Biochemist: Our target is the CST complex subunit STN1 from Rhynchospora. The site mixes exposed hydrophobic side chains with charged ones, so how does a minibinder cover the greasy parts while satisfying the charges?

The target sequence is: MATCSSIMTYAKLLAAELLSVTVHPTTPPSFSLPRRTPSSISRAEILGIVVSLESKPRFLKFLLDDGTGCVPCILWLNPRLPPSDHDPTPAILRLQASRVRLGEQLRVRGRISVYRGTLQITVRDVLVERDPNMETFHRLECVRIAKRCYGLGKDDLGG

The starting binder is: MNKDEEEFLKIRREIFKKINELLDGDDEEKEIFKEIFKLQLRLLKVYEKLKGKSPDAFDPLHAVKKFEKRFKKFIEKWGEDN

In silico complex, binder last:
Amino acid sequence: MATCSSIMTYAKLLAAELLSVTVHPTTPPSFSLPRRTPSSISRAEILGIVVSLESKPRFLKFLLDDGTGCVPCILWLNPRLPPSDHDPTPAILRLQASRVRLGEQLRVRGRISVYRGTLQITVRDVLVERDPNMETFHRLECVRIAKRCYGLGKDDLGG
Amino acid sequence: MNKDEEEFLKIRREIFKKINELLDGDDEEKEIFKEIFKLQLRLLKVYEKLKGKSPDAFDPLHAVKKFEKRFKKFIEKWGEDN
């Protein structure tokens, strides 16, 4: 259900930031961004336009372009039984897949992963963003977060 | 790609470049915010041209008012952070 994914924390990122993460050779791989606090990240939120789309029975792959880079995204469509309480139902997955169309502006949330040496998002949520102002605010928030995180070490709150 | 789409993407890149200047430009923040606002208004004007040829309705005056309101709140929050 969509409300389950709202309790997860997703780092608001630009494509360029996501594509520049440091990949640590743990099992599974872990990721960090030195300009963020905390620097360790696992979940990302990207806002971009679909510029490439590959539809297969088991997955939907697409490329989001936000003007700073292109982020590969994969939405797995496998019906799994029994479903987890936190997993979207097959009907919800089909609804989310239907939102992914060439030229559509999407807000995508998911886990950061590596495939064939390339960073990507394993998609949890897809939302259509129809307001052209929201891309500007996404970018403003990414910059505000980055600048605030650099300042936190100087002005730590007292105890 | 048509000329309106090219202009949209050009303005979009200009907005992004100006926003990035906030990372480095402490002394000129007021001017940077003014430029972002101007560029966003130009972007919405070009967006109206793009959408005026589609069945999706777009109200540029409403979009400008929404941007201005939210942008003022962002600037206040920015000032509190810094």

Structural biologist: It lays three helices against a mostly helical stretch of the target, from P132 to R148. All structures here are computed, and each effect reflects a model's assessment of the interface rather than a measurement.

Biochemist: What does A63S do in the binder's third helix?

Structural biologist: Predicted binding is about the same. The backbone already hydrogen-bonds to the target's N133, and serine adds another bond to that residue without evident benefit. Alanine stays.

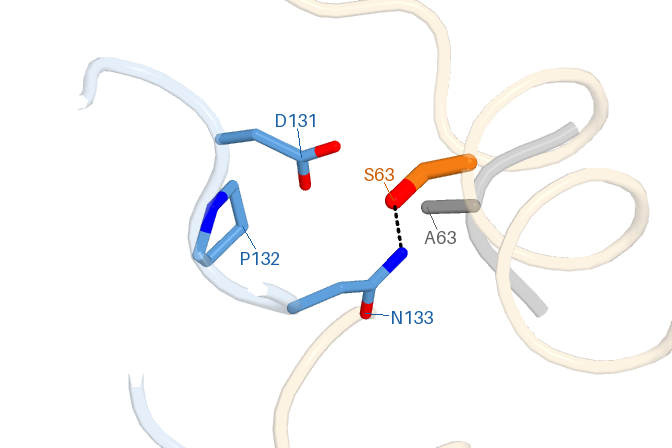
A63S near the target's D131, P132 and N133, with the old side chain gray, the new one orange and target residues blue. Each close-up shows one of several predicted models, with close polar atoms joined by dashes; only those that persist from model to model count as bonds in the text.

Biochemist: And R12Q, in the first helix?

Structural biologist: That variant is predicted to bind more weakly. Arginine forms a salt bridge with the target's E135, rests against D66 and hydrogen-bonds to the D65 backbone. Glutamine only grazes E135, probably lacking the charge and reach for this acidic patch.

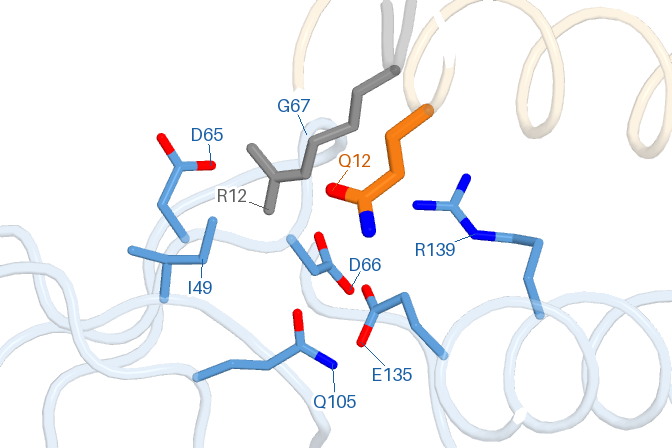
R12Q with the target's D65, D66 and E135.

Biochemist: What about L23I?

Structural biologist: The prediction hardly moves. Leucine lies against the target's V143 and K147; isoleucine trades that packing for a backbone hydrogen bond to K147. We keep leucine.

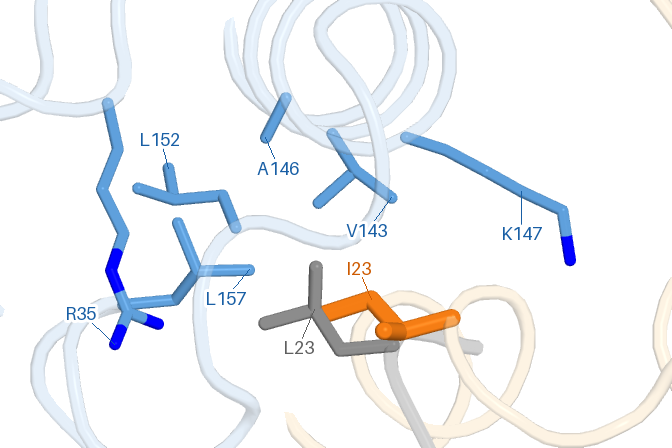
L23I beside the target's V143 and K147.

Biochemist: How does F71I fare in the third helix?

Structural biologist: It is expected to bind about as tightly. Phenylalanine touches the target's F137 and L140, isoleucine only F137. The ring seems dispensable, but the starting design remains the running best.

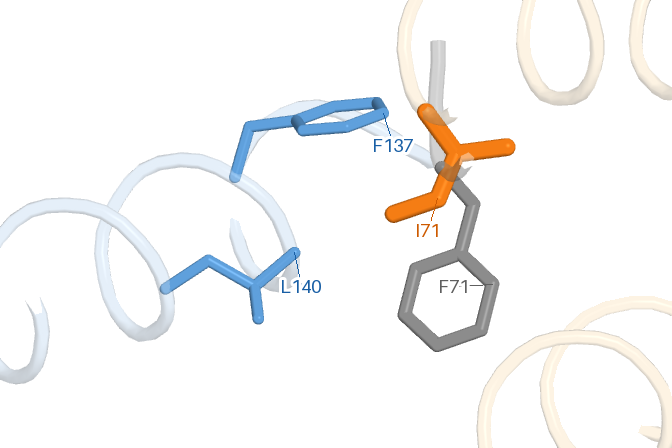
F71I with the target's F137 and L140.

Biochemist: Suppose A63S comes together with F74K?

Structural biologist: The pair is predicted to bind far more weakly. The binder's F74 covers the target's L140, E141 and R144, whereas lysine touches just F137. The binder shifts, S63 loses steady contact, and K66 loses its salt bridge to the target's D131. Since A63S alone is neutral, I suspect the lysine, which replaces a broad hydrophobic surface with a positive charge near the target's R144.

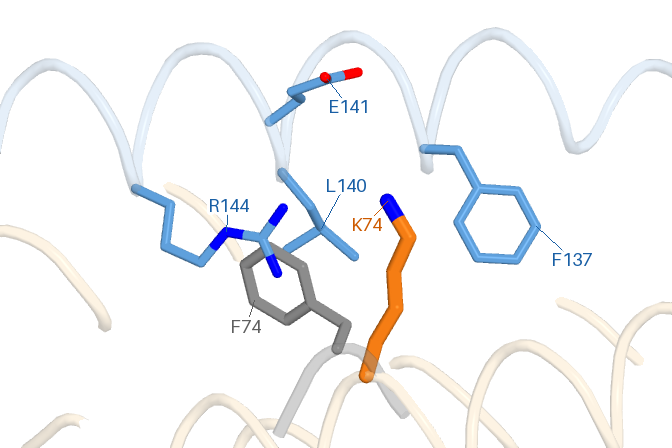
F74K among the target's F137, L140, E141 and R144.

Biochemist: What happens with R12H plus L44M?

Structural biologist: Modelled binding is weaker. Histidine hydrogen-bonds to the target's E135, but the salt bridge and the D65 and D66 contacts disappear. In the second helix, methionine meets the target's N133 where leucine meets P132. Losing arginine is a plausible cause, though either change could contribute.

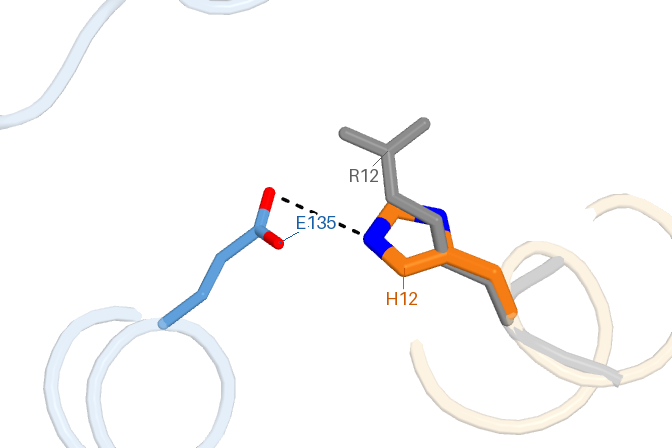
R12H near the target's E135, with the old binder laid onto the new pose.

Biochemist: And R70I, in the third helix?

Structural biologist: There is no clear difference in predicted binding. Arginine lies along the target's M134 and F137, while isoleucine keeps only F137, so the charge appears unnecessary. The change isn't retained.

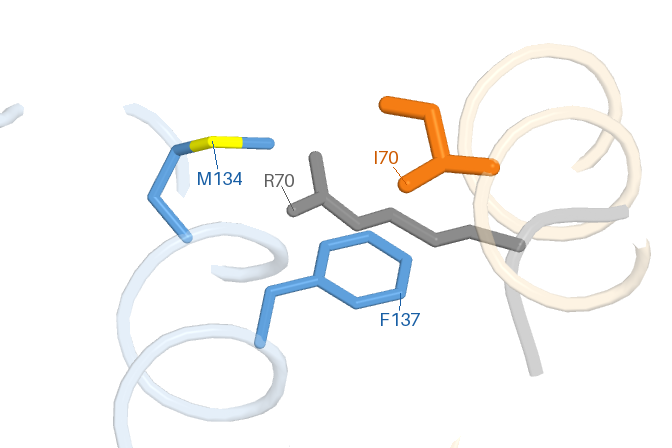
R70I with the target's M134 and F137.

Biochemist: What does E29L do in the second helix?

Structural biologist: It leaves predicted binding essentially unchanged. Glutamate only brushes the target's K147, and leucine finds no lasting partner. Glutamate stays.

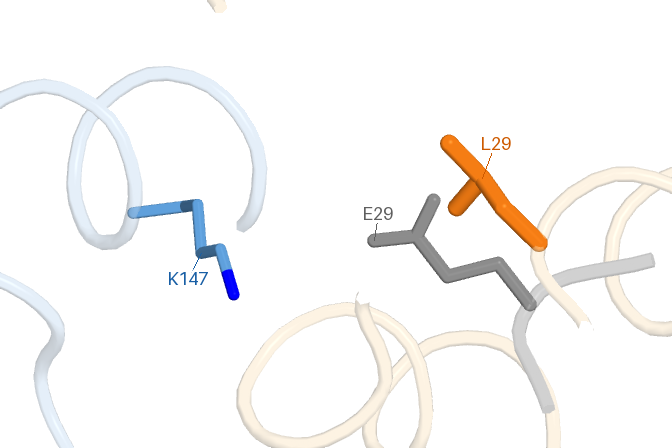
E29L near the target's K147.

Biochemist: How about F16L with F71L?

Structural biologist: This variant is predicted to bind more tightly and becomes the running best. In the first helix, L16 keeps phenylalanine's contact with the target's R139 and adds T68 and G159. L71 holds the target's F137 but releases L140, and the binder's R12 gains a backbone hydrogen bond to R139. Leucine may fit better beside the target's loop at T68, but neither change appears alone, so the credit goes to the pair.

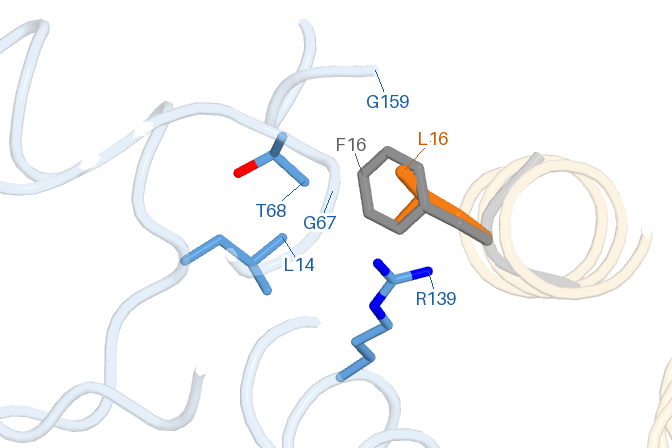
F16L with the target's T68, R139 and G159.

Biochemist: On that background, what do R70V and K77W do?

Structural biologist: Together they are predicted to bind more weakly. Valine keeps the target's F137 and loses M134. Tryptophan lies against the target's R144 and K147 but cannot reproduce lysine's salt bridge to E141. The binder also shifts, pulling its L16 off T68 and its I19 off R139. The lost charge pair or added bulk may be responsible, though valine could share the blame.

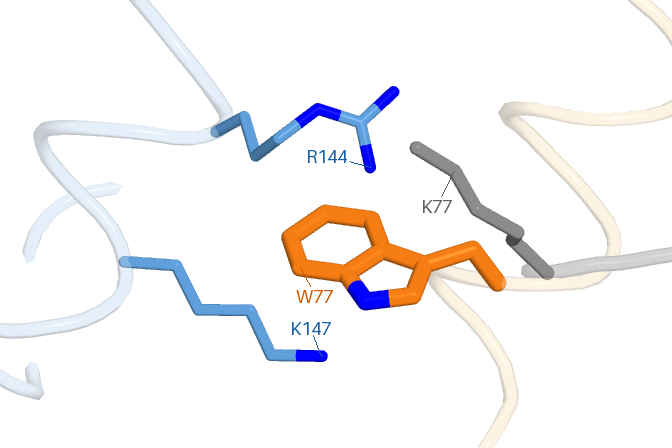
K77W with the target's R144 and K147, the old binder laid onto the new pose.

Biochemist: And D81E, near the binder's C-terminus?

Structural biologist: Computed binding stays level. Both acids form salt bridges with the target's R144 and R148, which suggests those flexible arginines accommodate either length. Aspartate remains.

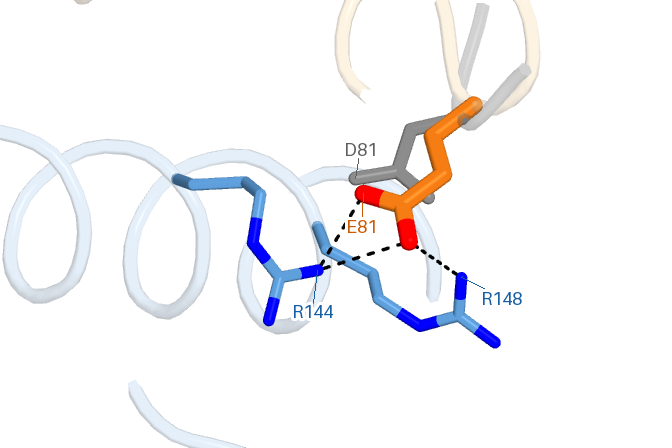
D81E facing the target's R144 and R148.

Biochemist: What about R12V?

Structural biologist: It is predicted to bind far more weakly. Valine still touches the target's E135, but arginine's salt bridge, hydrogen bonds and D66 contact vanish. The binder's K77 also loses its bridge to E141. A short hydrocarbon presumably leaves the acidic patch without a partner.

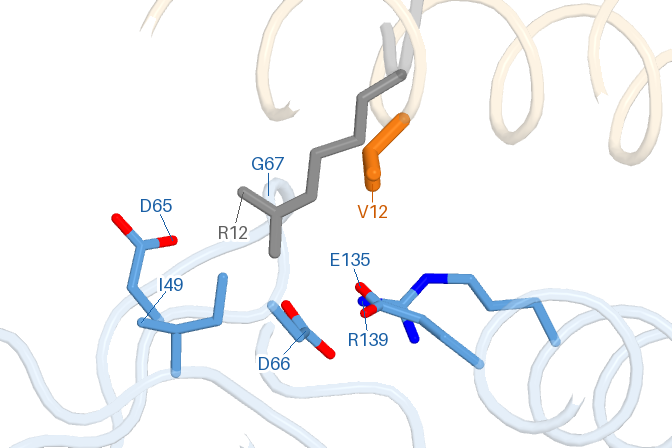
R12V with the target's D65, D66, E135 and R139.

Biochemist: How does N20L fare in the first helix?

Structural biologist: The prediction is for tighter binding, making this the running best. Asparagine hydrogen-bonds to the target's G158 backbone, while leucine lightly touches L14 and V143. Elsewhere, the binder's L16 reaches G67, and its Q40 and Y47 bond to the backbones of P132 and R130, respectively. Its R12 loses the D65 and R139 hydrogen bonds and the D66 contact. Leucine's own contacts hardly explain the gain, which may come from those adjustments.

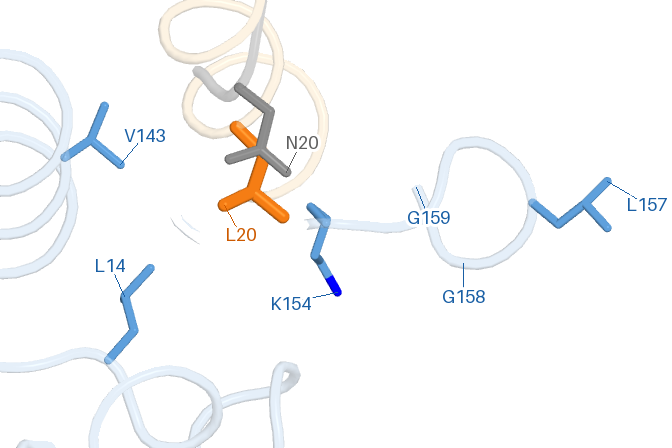
N20L with the target's L14, V143 and G158.

Biochemist: What does D81E do with L20 in place?

Structural biologist: Again, predicted binding is about the same. The bridges to the target's R144 and R148 persist, and the binder's F74 picks up E141 to no apparent advantage. We keep aspartate.

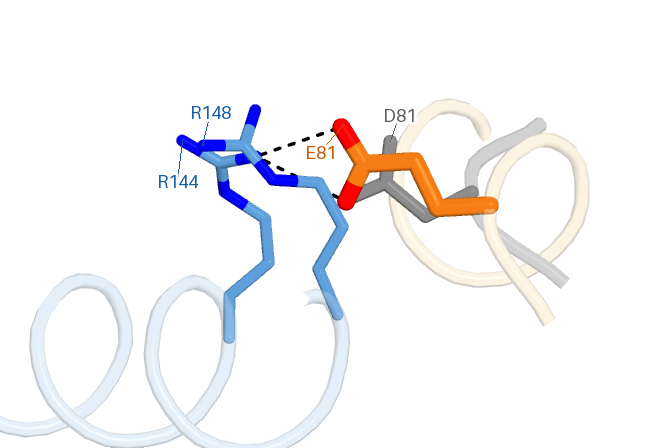
D81E beside the target's R144 and R148.

Biochemist: And R12K combined with F67L?

Structural biologist: That combination is predicted to bind far more weakly. Lysine preserves the salt bridge to the target's E135 but loses arginine's packing there. In the third helix, leucine keeps the target's N133 and F137 but loses T136, and the binder's Q40 loses its hydrogen bonds to P132, N133 and T136. Keeping the charge doesn't protect this variant, though the two changes can't be separated.

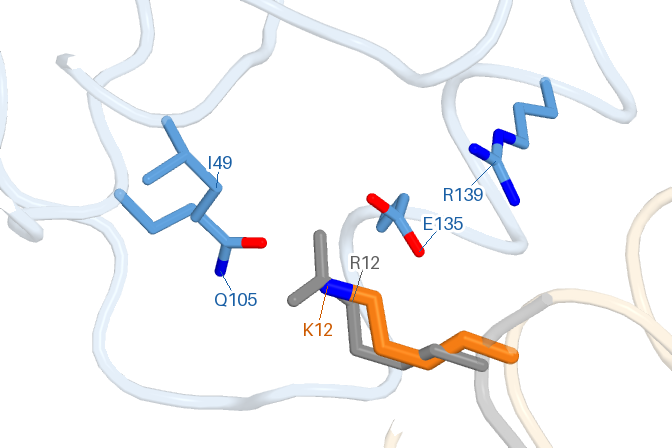
R12K with the target's E135 and R139.

Biochemist: Which design comes out best overall?

Structural biologist: The one carrying F16L, N20L and F71L. It is predicted to bind far more tightly than the start, with a confidently modelled interface.

Its sequence is: MNKDEEEFLKIRREILKKILELLDGDDEEKEIFKEIFKLQLRLLKVYEKLKGKSPDAFDPLHAVKKFEKRLKKFIEKWGEDN

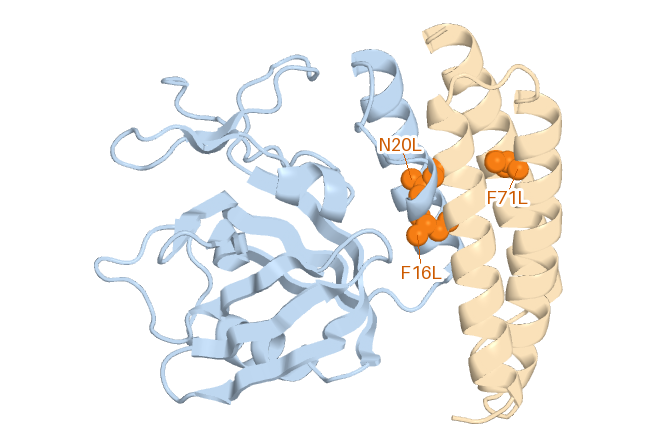
The whole final complex, target pale blue and binder pale orange, with side chains that differ from the start as orange spheres.

Biochemist: So what does this target want from a binder?

Structural biologist: The predictions favor a hydrophobic middle with matched charges at either end. On the binder, that means arginine at 12 for the target's E135, and either acid at 81 for R144 and R148. Between them, they favor leucine at 20 and the leucine pair at 16 and 71.

The best model also uses the binder's I19, L23, F67, F74 and W78 to cover the target's helix from N133 to K147. The binder's Q40 and Y47 supply hydrogen bonds around the target's P132, and its K77 pairs with E141. Binder positions 23, 29, 63 and 70 tolerate the single changes tried.

Above all, the predictions argue against replacing the binder's R12. Lysine at 74, leucine at 67 and tryptophan at 77 also look risky, although each appears only alongside another change.